Researcher: The target is a helix-turn-helix transcriptional repressor from Bacilli, and the binder is a 94-residue minibinder. How does the starting design sit?

Target sequence: MQRTKLRKVRLEHHMTLEQVAKQIHVSTPFYWQIENGKRGLSYELAVKIANVFTMTPDDLFLDEINK

Starting binder: DSLAEAFEDLPERDKEALARGFAREALKLMRRRGVDPREVRRAARELRRAFRDPDGRFKNVLAILVRYAPLIRDEDGIFSPEMIRMMRAYVERN

The predicted pose of the binder on its target:
């Protein structure tokens, strides 16, 4: 399942895939796989990603969980 | 069909960064697996050449990686069977 809200938030912050990947210390393809639902997301990594955008994991990922 | 669309919706600068990331990860994996250094250098040269073509850069990198799939496929890593199928679908469509 694609993580549409994550992509939207990243684009609203004017950030590239590479910029987010660097901040959370993963490769660009790794982050792209997370954003497109092709790689599982640990809670620890969800926290790191949310911190990039000054959000909580619930802010970014709750909508996909509730479905 | 829908496999190729995951790449097609990316802005160009994201495609460029993703192509660089895939190329780097592929070469790292080949080295880690002990692939003959001559073959690794050949792959690196092909990938560098692909980056010189601004119009086909992303497609050409993916096409090269599909050819090298036997050396880089990794069920739990970046180059999973699903990822290789997505790359192949994109190359065939574009």
């Amino acid at each position: 399942m694609q993580r549409t809200k994550l992509r939207k938030v990243r684009l609203e912050h004017h950030m590239t895939l590479e910029q987010v990947a660097k901040q959370i210390h993963v490769s660009t393809p790794f982050y792209w796989q997370i954003e497109n639902g092709k790689r599982g997301l640990s809670y620890e990594l969800a926290v790191k990603i949310a911190n990039v955008f000054t959000m909580t994991p619930d802010d970014l990922f709750l909508d996909e969980i509730n479905k | 069909d829908s496999l190729a669309e995951a790449f097609e919706d990316l802005p160009e600068r994201d495609k460029e960064a993703l192509a660089r990331g895939f190329a780097r990860e592929a070469l790292k994996l080949m080295r880690r697996r002990g692939v003959d250094p001559r073959e690794v250098r050949r792959a690196a040269r092909e990938l560098r050449r692909a980056f010189r073509d601004p119009d086909g850069r992303f497609k050409n990198v993916l096409a090269i990686l599909v050819r090298y799939a036997p050396l880089i496929r990794d069920e739990d890593g970046i180059f999973s069977p699903e990822m290789i199928r997505m790359m192949r679908a994109y190359v065939e469509r574009n």

Modeller: All structures and binding changes here come from computation, with no laboratory measurement. The binder's Ala6, Phe7, Leu10, Leu18, Met83 and Met86 gather around the target's Trp32, while Leu18, Phe22 and Ile78 meet its Pro29. The binder's Asp14, Arg20 and Glu82 form salt bridges with the target's Arg10, Glu18 and Lys38, respectively.

Researcher: What is the expected binding outcome of Ala6→Pro?

Modeller: Probably improved binding. Both residues rest against the target's Trp32 from helix 1, so the contacts don't explain the gain. Proline may stiffen the backbone near the start of that helix. This becomes the parent sequence, on which the next step builds.

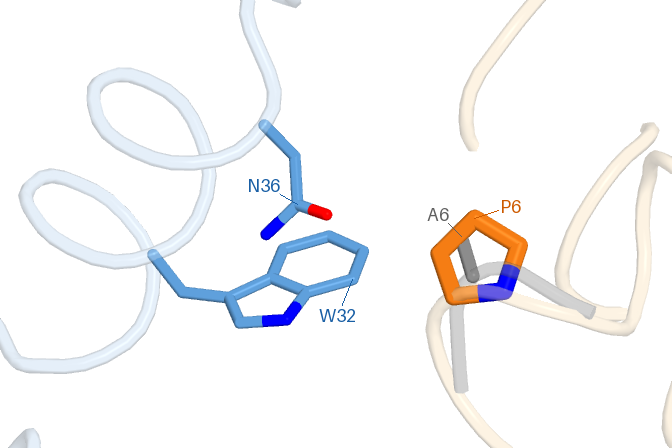
Ala6→Pro beside the target's Trp32 and Asn36, with the old side chain gray, the new one orange and target residues blue. The close-ups each come from a single predicted structure, whose polar contacts are dashed; a bond that most other predictions lack is treated as absent in the text.

Researcher: Are Phe22→Trp, Leu65→Ala, Ile78→Val and Met83→Ile worth making together?

Modeller: Probably, yes: a gain in binding is predicted. Trp22 keeps the contact with the target's Pro29, loop residue Val78 still covers Pro29 and Phe30, and Ile83 in helix 5 adds Lys38 to its contacts with Trp32 and Gln33. The backbone hydrogen bond to Gln33 shifts from binder position 78 to Gly77, and Asp76 gains one to Arg39. Position 65 lies off the interface. The nonpolar fit may be better, though no single mutation can be credited. All four carry forward.

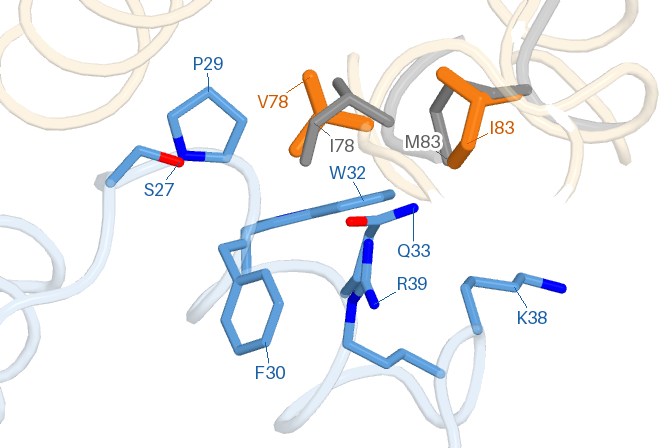
Ile78→Val and Met83→Ile with target residues including Pro29, Phe30, Trp32, Gln33 and Lys38.

Researcher: Does combining Leu18→Ala, Glu25→Gln and Glu82→Asn compromise recognition of the target?

Modeller: Yes, severely in the prediction, which finds no reliable binding arrangement. In the parent, Leu18 reaches from helix 2 to the target's Thr28, Pro29 and Trp32, Glu25 touches Ser27, and Glu82 pairs with Lys38. Losing both nonpolar bulk and a salt bridge is a plausible cause. The parent stays.

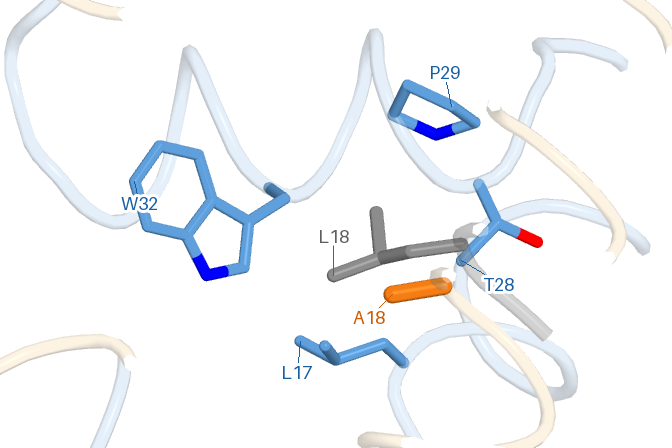
Leu18→Ala with the target's Leu17, Thr28, Pro29 and Trp32.

Researcher: Does a variant with Asp14→Glu, Trp22→Phe, Val78→Ala and Ile83→Met show enhanced affinity over the parent sequence?

Modeller: No, predicted affinity is greatly diminished. Ala78 loses the target's Phe30 and Met83 loses Lys38, while Phe22 still meets Pro29. Glu14 gains salt bridges to the target's Arg7 and Arg10, but these apparently cannot offset the rest of the change. The set is dropped.

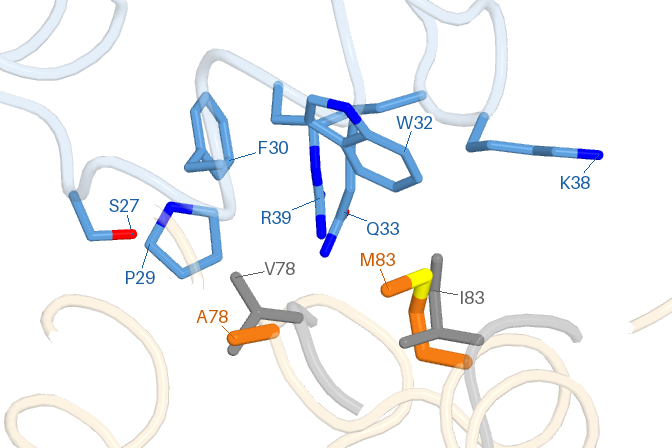
Val78→Ala and Ile83→Met with target residues including Pro29, Phe30, Trp32 and Lys38.

Researcher: If Phe7→Leu, Ala17→Val, Glu25→Asp and Met86→Ala were adopted, would they be worth keeping?

Modeller: No, modelled binding declines sharply. Leu7 still touches the target's Trp32, Val17 still touches Glu18, and Asp25 makes a hydrogen bond to Ser27. Ala86, however, gives up methionine's contacts with Trp32 and Lys38. Thinner cover over the tryptophan may contribute, as may extra bulk at binder position 17.

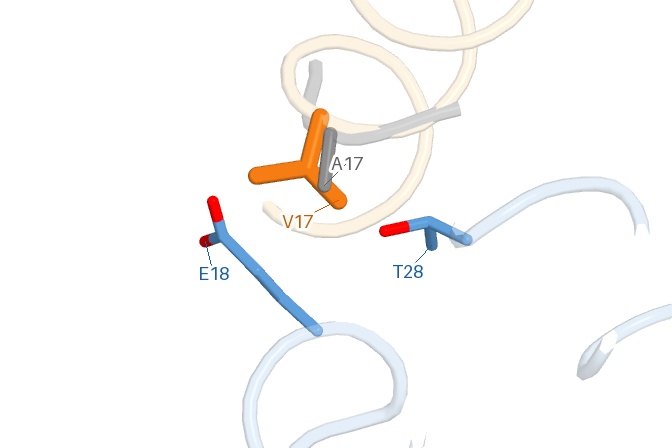
Ala17→Val beside the target's Glu18 and Thr28.

Researcher: What do you expect from Arg13→Glu, Phe58→Leu and Leu62→Phe?

Modeller: Binding probably improves. Glu13 only grazes the target's Thr16, where arginine rested, and the two helix 4 positions make no lasting target contact. Elsewhere, the binder's Leu3 settles against Trp32, Asn36 and Lys38, while Pro6 and Ile83 lose contacts. Internal repacking could be reseating the binder, but the cause isn't isolated. All three join the parent sequence.

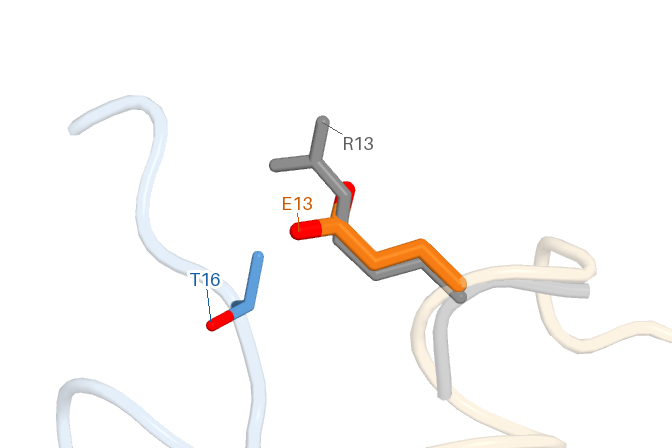
Arg13→Glu beside the target's Thr16.

Researcher: I'm thinking about Leu3→Val, Leu10→Met, Glu25→Asp and Met86→Ala. Worth it?

Modeller: Probably not; binding is predicted to fall steeply. Val3 no longer reaches the target's Trp32, Asn36 or Lys38, and Ala86 also leaves Trp32. Met10 holds the tryptophan but loses Leu17. Asp25 again bonds to Ser27, which seems poor compensation for so much lost packing.

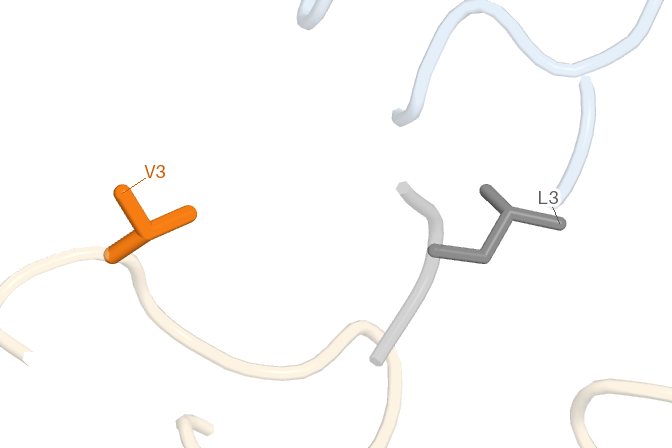
Leu3→Val, with the old binder laid onto the new pose and no target residue close enough to draw.

Researcher: Does Ser80→Arg compromise recognition?

Modeller: Yes, predicted recognition weakens. The loop serine only brushes the target's Gln33. Arginine hydrogen-bonds to the backbone of Lys38 but brings positive charge close to Arg39, and the binder's Glu82 loses its salt bridge to Lys38. This positive patch probably disfavors another positive charge, so serine stays.

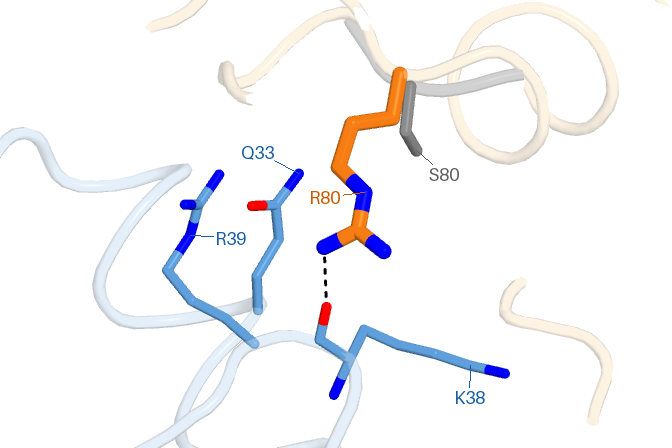
Ser80→Arg with the target's Gln33, Lys38 and Arg39.

Researcher: Does Glu25→Asn enhance affinity over the parent?

Modeller: No, computed affinity is comparable. Glutamate lies against the target's Ser27, which the shorter, neutral asparagine scarcely reaches. That contact and charge seem to matter little. The parent keeps Glu25.

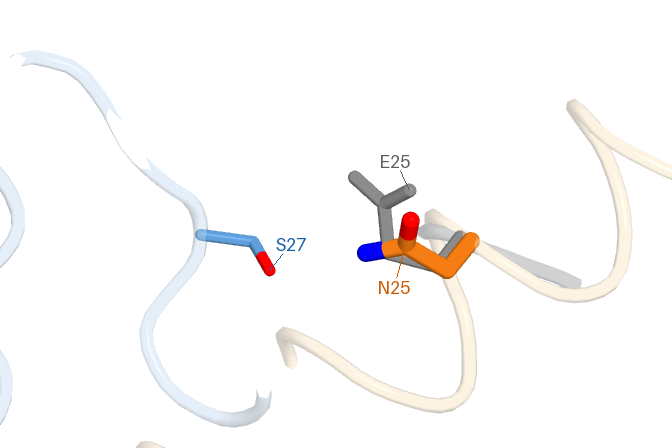
Glu25→Asn beside the target's Ser27.

Researcher: Would Leu10→Ile, Ala17→Arg, Leu18→Val and Ser80→Asn be worth adopting?

Modeller: No, predicted binding drops heavily. Val18 loses the target's Pro29 and Trp32 and only skims Leu17 and Thr28. Ile10 also loses Leu17, the binder's Leu3 comes away, and Asn80 remains marginal. Arg17 adds a salt bridge to the target's Glu18, but the nonpolar losses probably outweigh it.

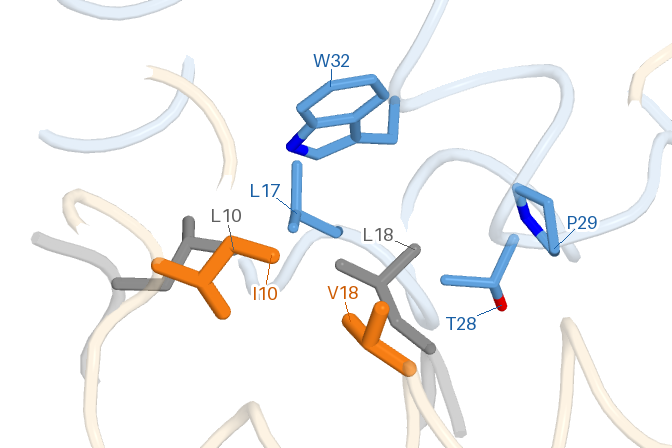
Leu18→Val and Leu10→Ile with the target's Leu17, Thr28, Pro29 and Trp32.

Researcher: What is the expected outcome of Ala17→Ile alone?

Modeller: Probably much diminished binding. Isoleucine adds the target's Thr28 to alanine's contact with Glu18. Yet the binder's Leu10 and Asp14 lose, respectively, their packing and hydrogen bond with the target's Leu17, and Gly77 loses its bond to Gln33. I infer that bulk here wedges the surfaces apart, which also fits the variants carrying valine and arginine. Alanine stays.

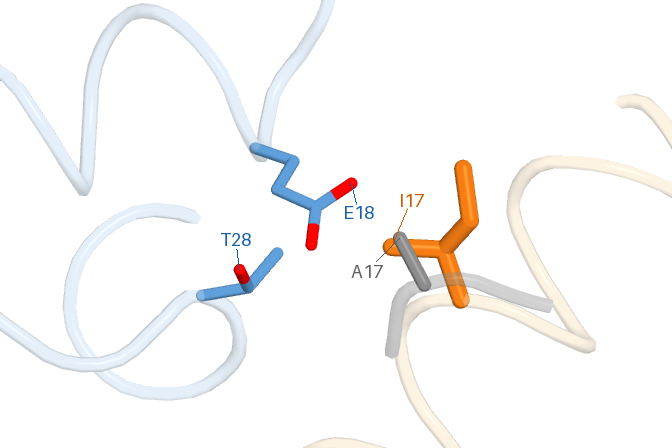
Ala17→Ile beside the target's Glu18 and Thr28.

Researcher: How about Glu13→Lys, Asp14→Leu, Glu25→Ala and Ser80→Phe? Worth it?

Modeller: Probably not; a large fall in binding is predicted, and the binder can't be placed with confidence. In the parent, positions 13, 25 and 80 make only light contacts, but Asp14 hydrogen-bonds to the backbone of the target's Leu17. A leucine side chain cannot do that, making it one suspect among the four.

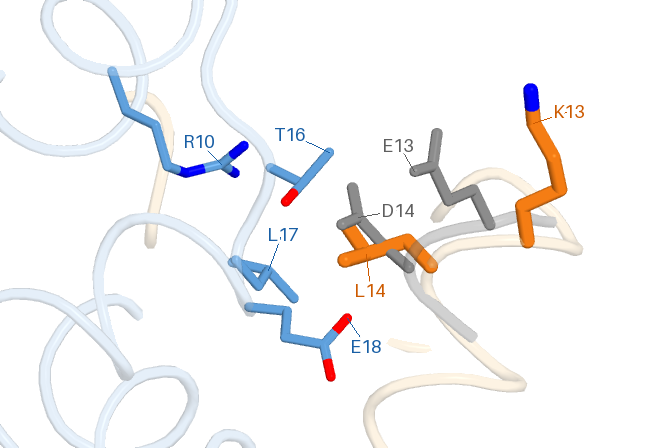
Asp14→Leu and Glu13→Lys, with the variant laid onto the earlier design's pose, near the target's Arg10, Thr16, Leu17 and Glu18.

Researcher: Does Ser80→Gln compromise recognition?

Modeller: No, recognition is predicted to be essentially unaffected. Glutamine replaces serine's faint contact with hydrogen bonds to the target's Gln33 and the backbone of Lys38. These may merely replace bonds to water. Its neutrality supports the idea that arginine's charge is the difficulty here. The parent is unchanged.

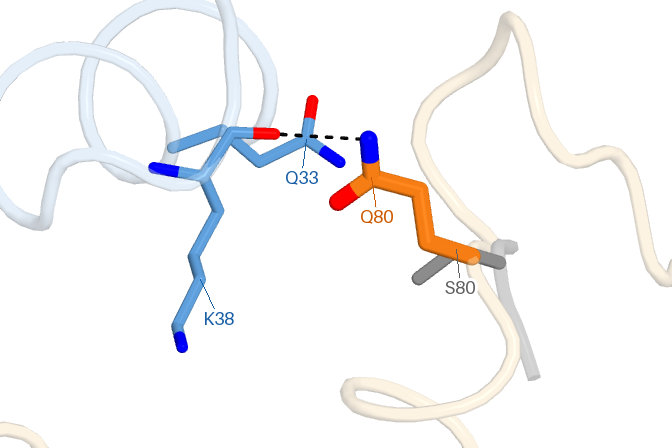
Ser80→Gln with the target's Gln33 and Lys38.

Researcher: Does the variant with Pro6→Leu, Trp22→Phe and Gly56→Asn show enhanced affinity?

Modeller: No, modelled affinity is lower. Leu6 presses on the target's Gln2, Trp32 and Asn36, which proline hardly touches. Phe22 keeps Pro29 but lacks the Trp32 contact that Trp22 makes in this parent. Position 56 is in a loop off the interface. The smaller ring or altered backbone preferences could be responsible, and none of the three is kept.

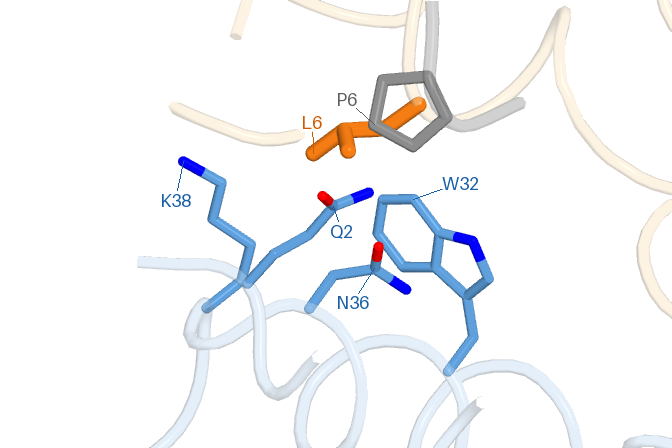
Pro6→Leu with the target's Gln2, Trp32, Asn36 and Lys38.

Researcher: If Asp76→Ile, Gly77→Lys and Glu82→Arg were adopted, would they be worth keeping?

Modeller: No, binding is expected to decline greatly. The loop's backbone bonds to the target's Arg39 survive, but Lys77 loses the one to Gln33, and the binder's Val78 leaves Phe30. Arg82 replaces a salt bridge to the target's Lys38 with like charges side by side. Making this region more positive probably repels Lys38 and Arg39, and losing glycine may distort the loop.

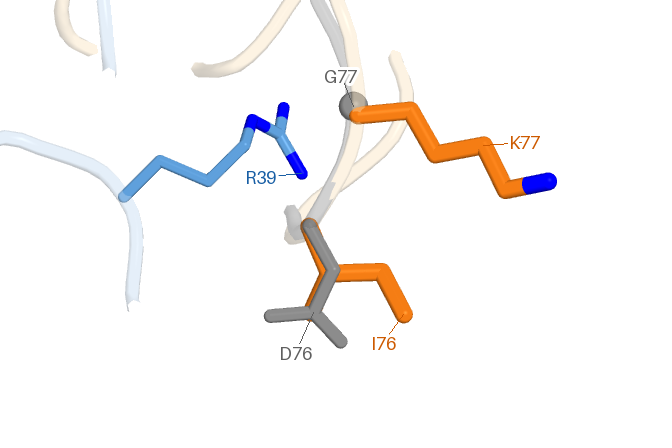
Gly77→Lys and Asp76→Ile beside the target's Arg39.

Researcher: What outcome is expected for Leu3→Gln, Leu18→Lys and Ser80→His?

Modeller: Probably far weaker binding, with no trustworthy model of the complex. Ser80 is peripheral, but both leucines cover the target's Trp32 in the parent. Leu18 also meets Leu17, Thr28 and Pro29, a largely nonpolar setting where lysine's charge would likely be costly to bury.

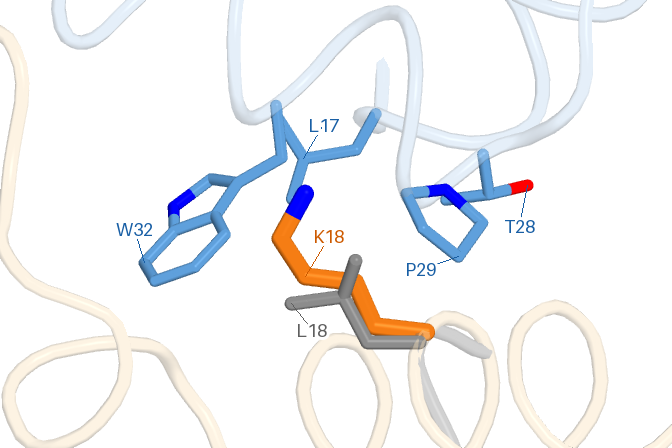
Leu18→Lys, with the variant laid onto the earlier design's pose, near the target's Leu17, Thr28, Pro29 and Trp32.

Researcher: Are Leu3→His, Leu10→Met, Asp14→Gly and Glu82→Ala worth making?

Modeller: Probably not; predicted binding falls a long way. His3 leaves the target's Trp32, Asn36 and Lys38, and Met10 only grazes Leu17 and Trp32. Gly14 loses the hydrogen bond to Leu17, and Ala82 the salt bridge to Lys38. With so many anchors gone at once, their shares can't be separated.

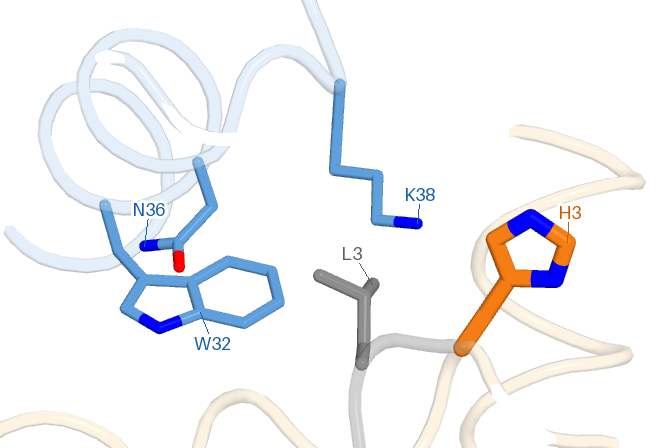
Leu3→His with the target's Trp32, Asn36 and Lys38.

Researcher: Which design comes out best overall?

Modeller: The parent carrying Ala6→Pro, Arg13→Glu, Phe22→Trp, Phe58→Leu, Leu62→Phe, Leu65→Ala, Ile78→Val and Met83→Ile. It is predicted to bind far better than the start, with a confidently modelled interface.

Final binder: DSLAEPFEDLPEEDKEALARGWAREALKLMRRRGVDPREVRRAARELRRAFRDPDGRLKNVFAIAVRYAPLIRDEDGVFSPEIIRMMRAYVERN

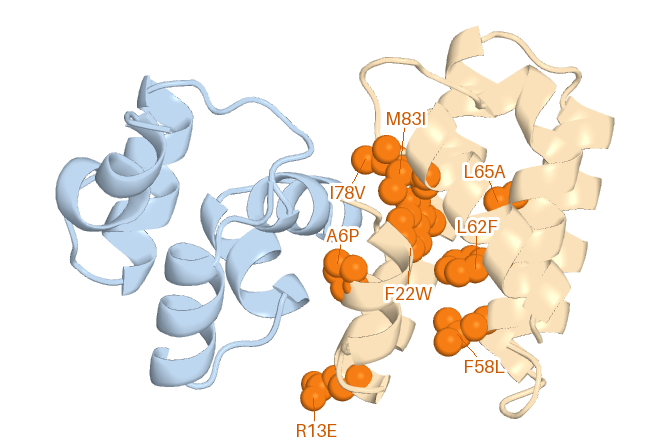
The whole final complex, with the target pale blue, the binder pale orange and side chains that differ from the start as orange spheres.

Researcher: What does this target want from a binder?

Modeller: The predictions favor broad nonpolar cover of its Trp32 and Pro29. The binder's Leu3, Phe7, Leu10, Leu18, Trp22 and Met86 surround the tryptophan, while Leu18, Trp22 and Val78 cover the proline. Around that core, they favor Asp14 bonding to the target's Leu17 backbone, Glu82 pairing with Lys38, and the Asp76–Gly77 backbone meeting Arg39 and Gln33. Most of these preferences rest on combined mutations.

Single mutations give clearer evidence: binder position 6 favors proline over alanine, position 17 favors a small side chain, and positions 25 and 80 tolerate the neutral polar replacements tried alone. The predictions argue against shrinking or charging the nonpolar core, crowding position 17, or placing positive charge near the target's Lys38 and Arg39.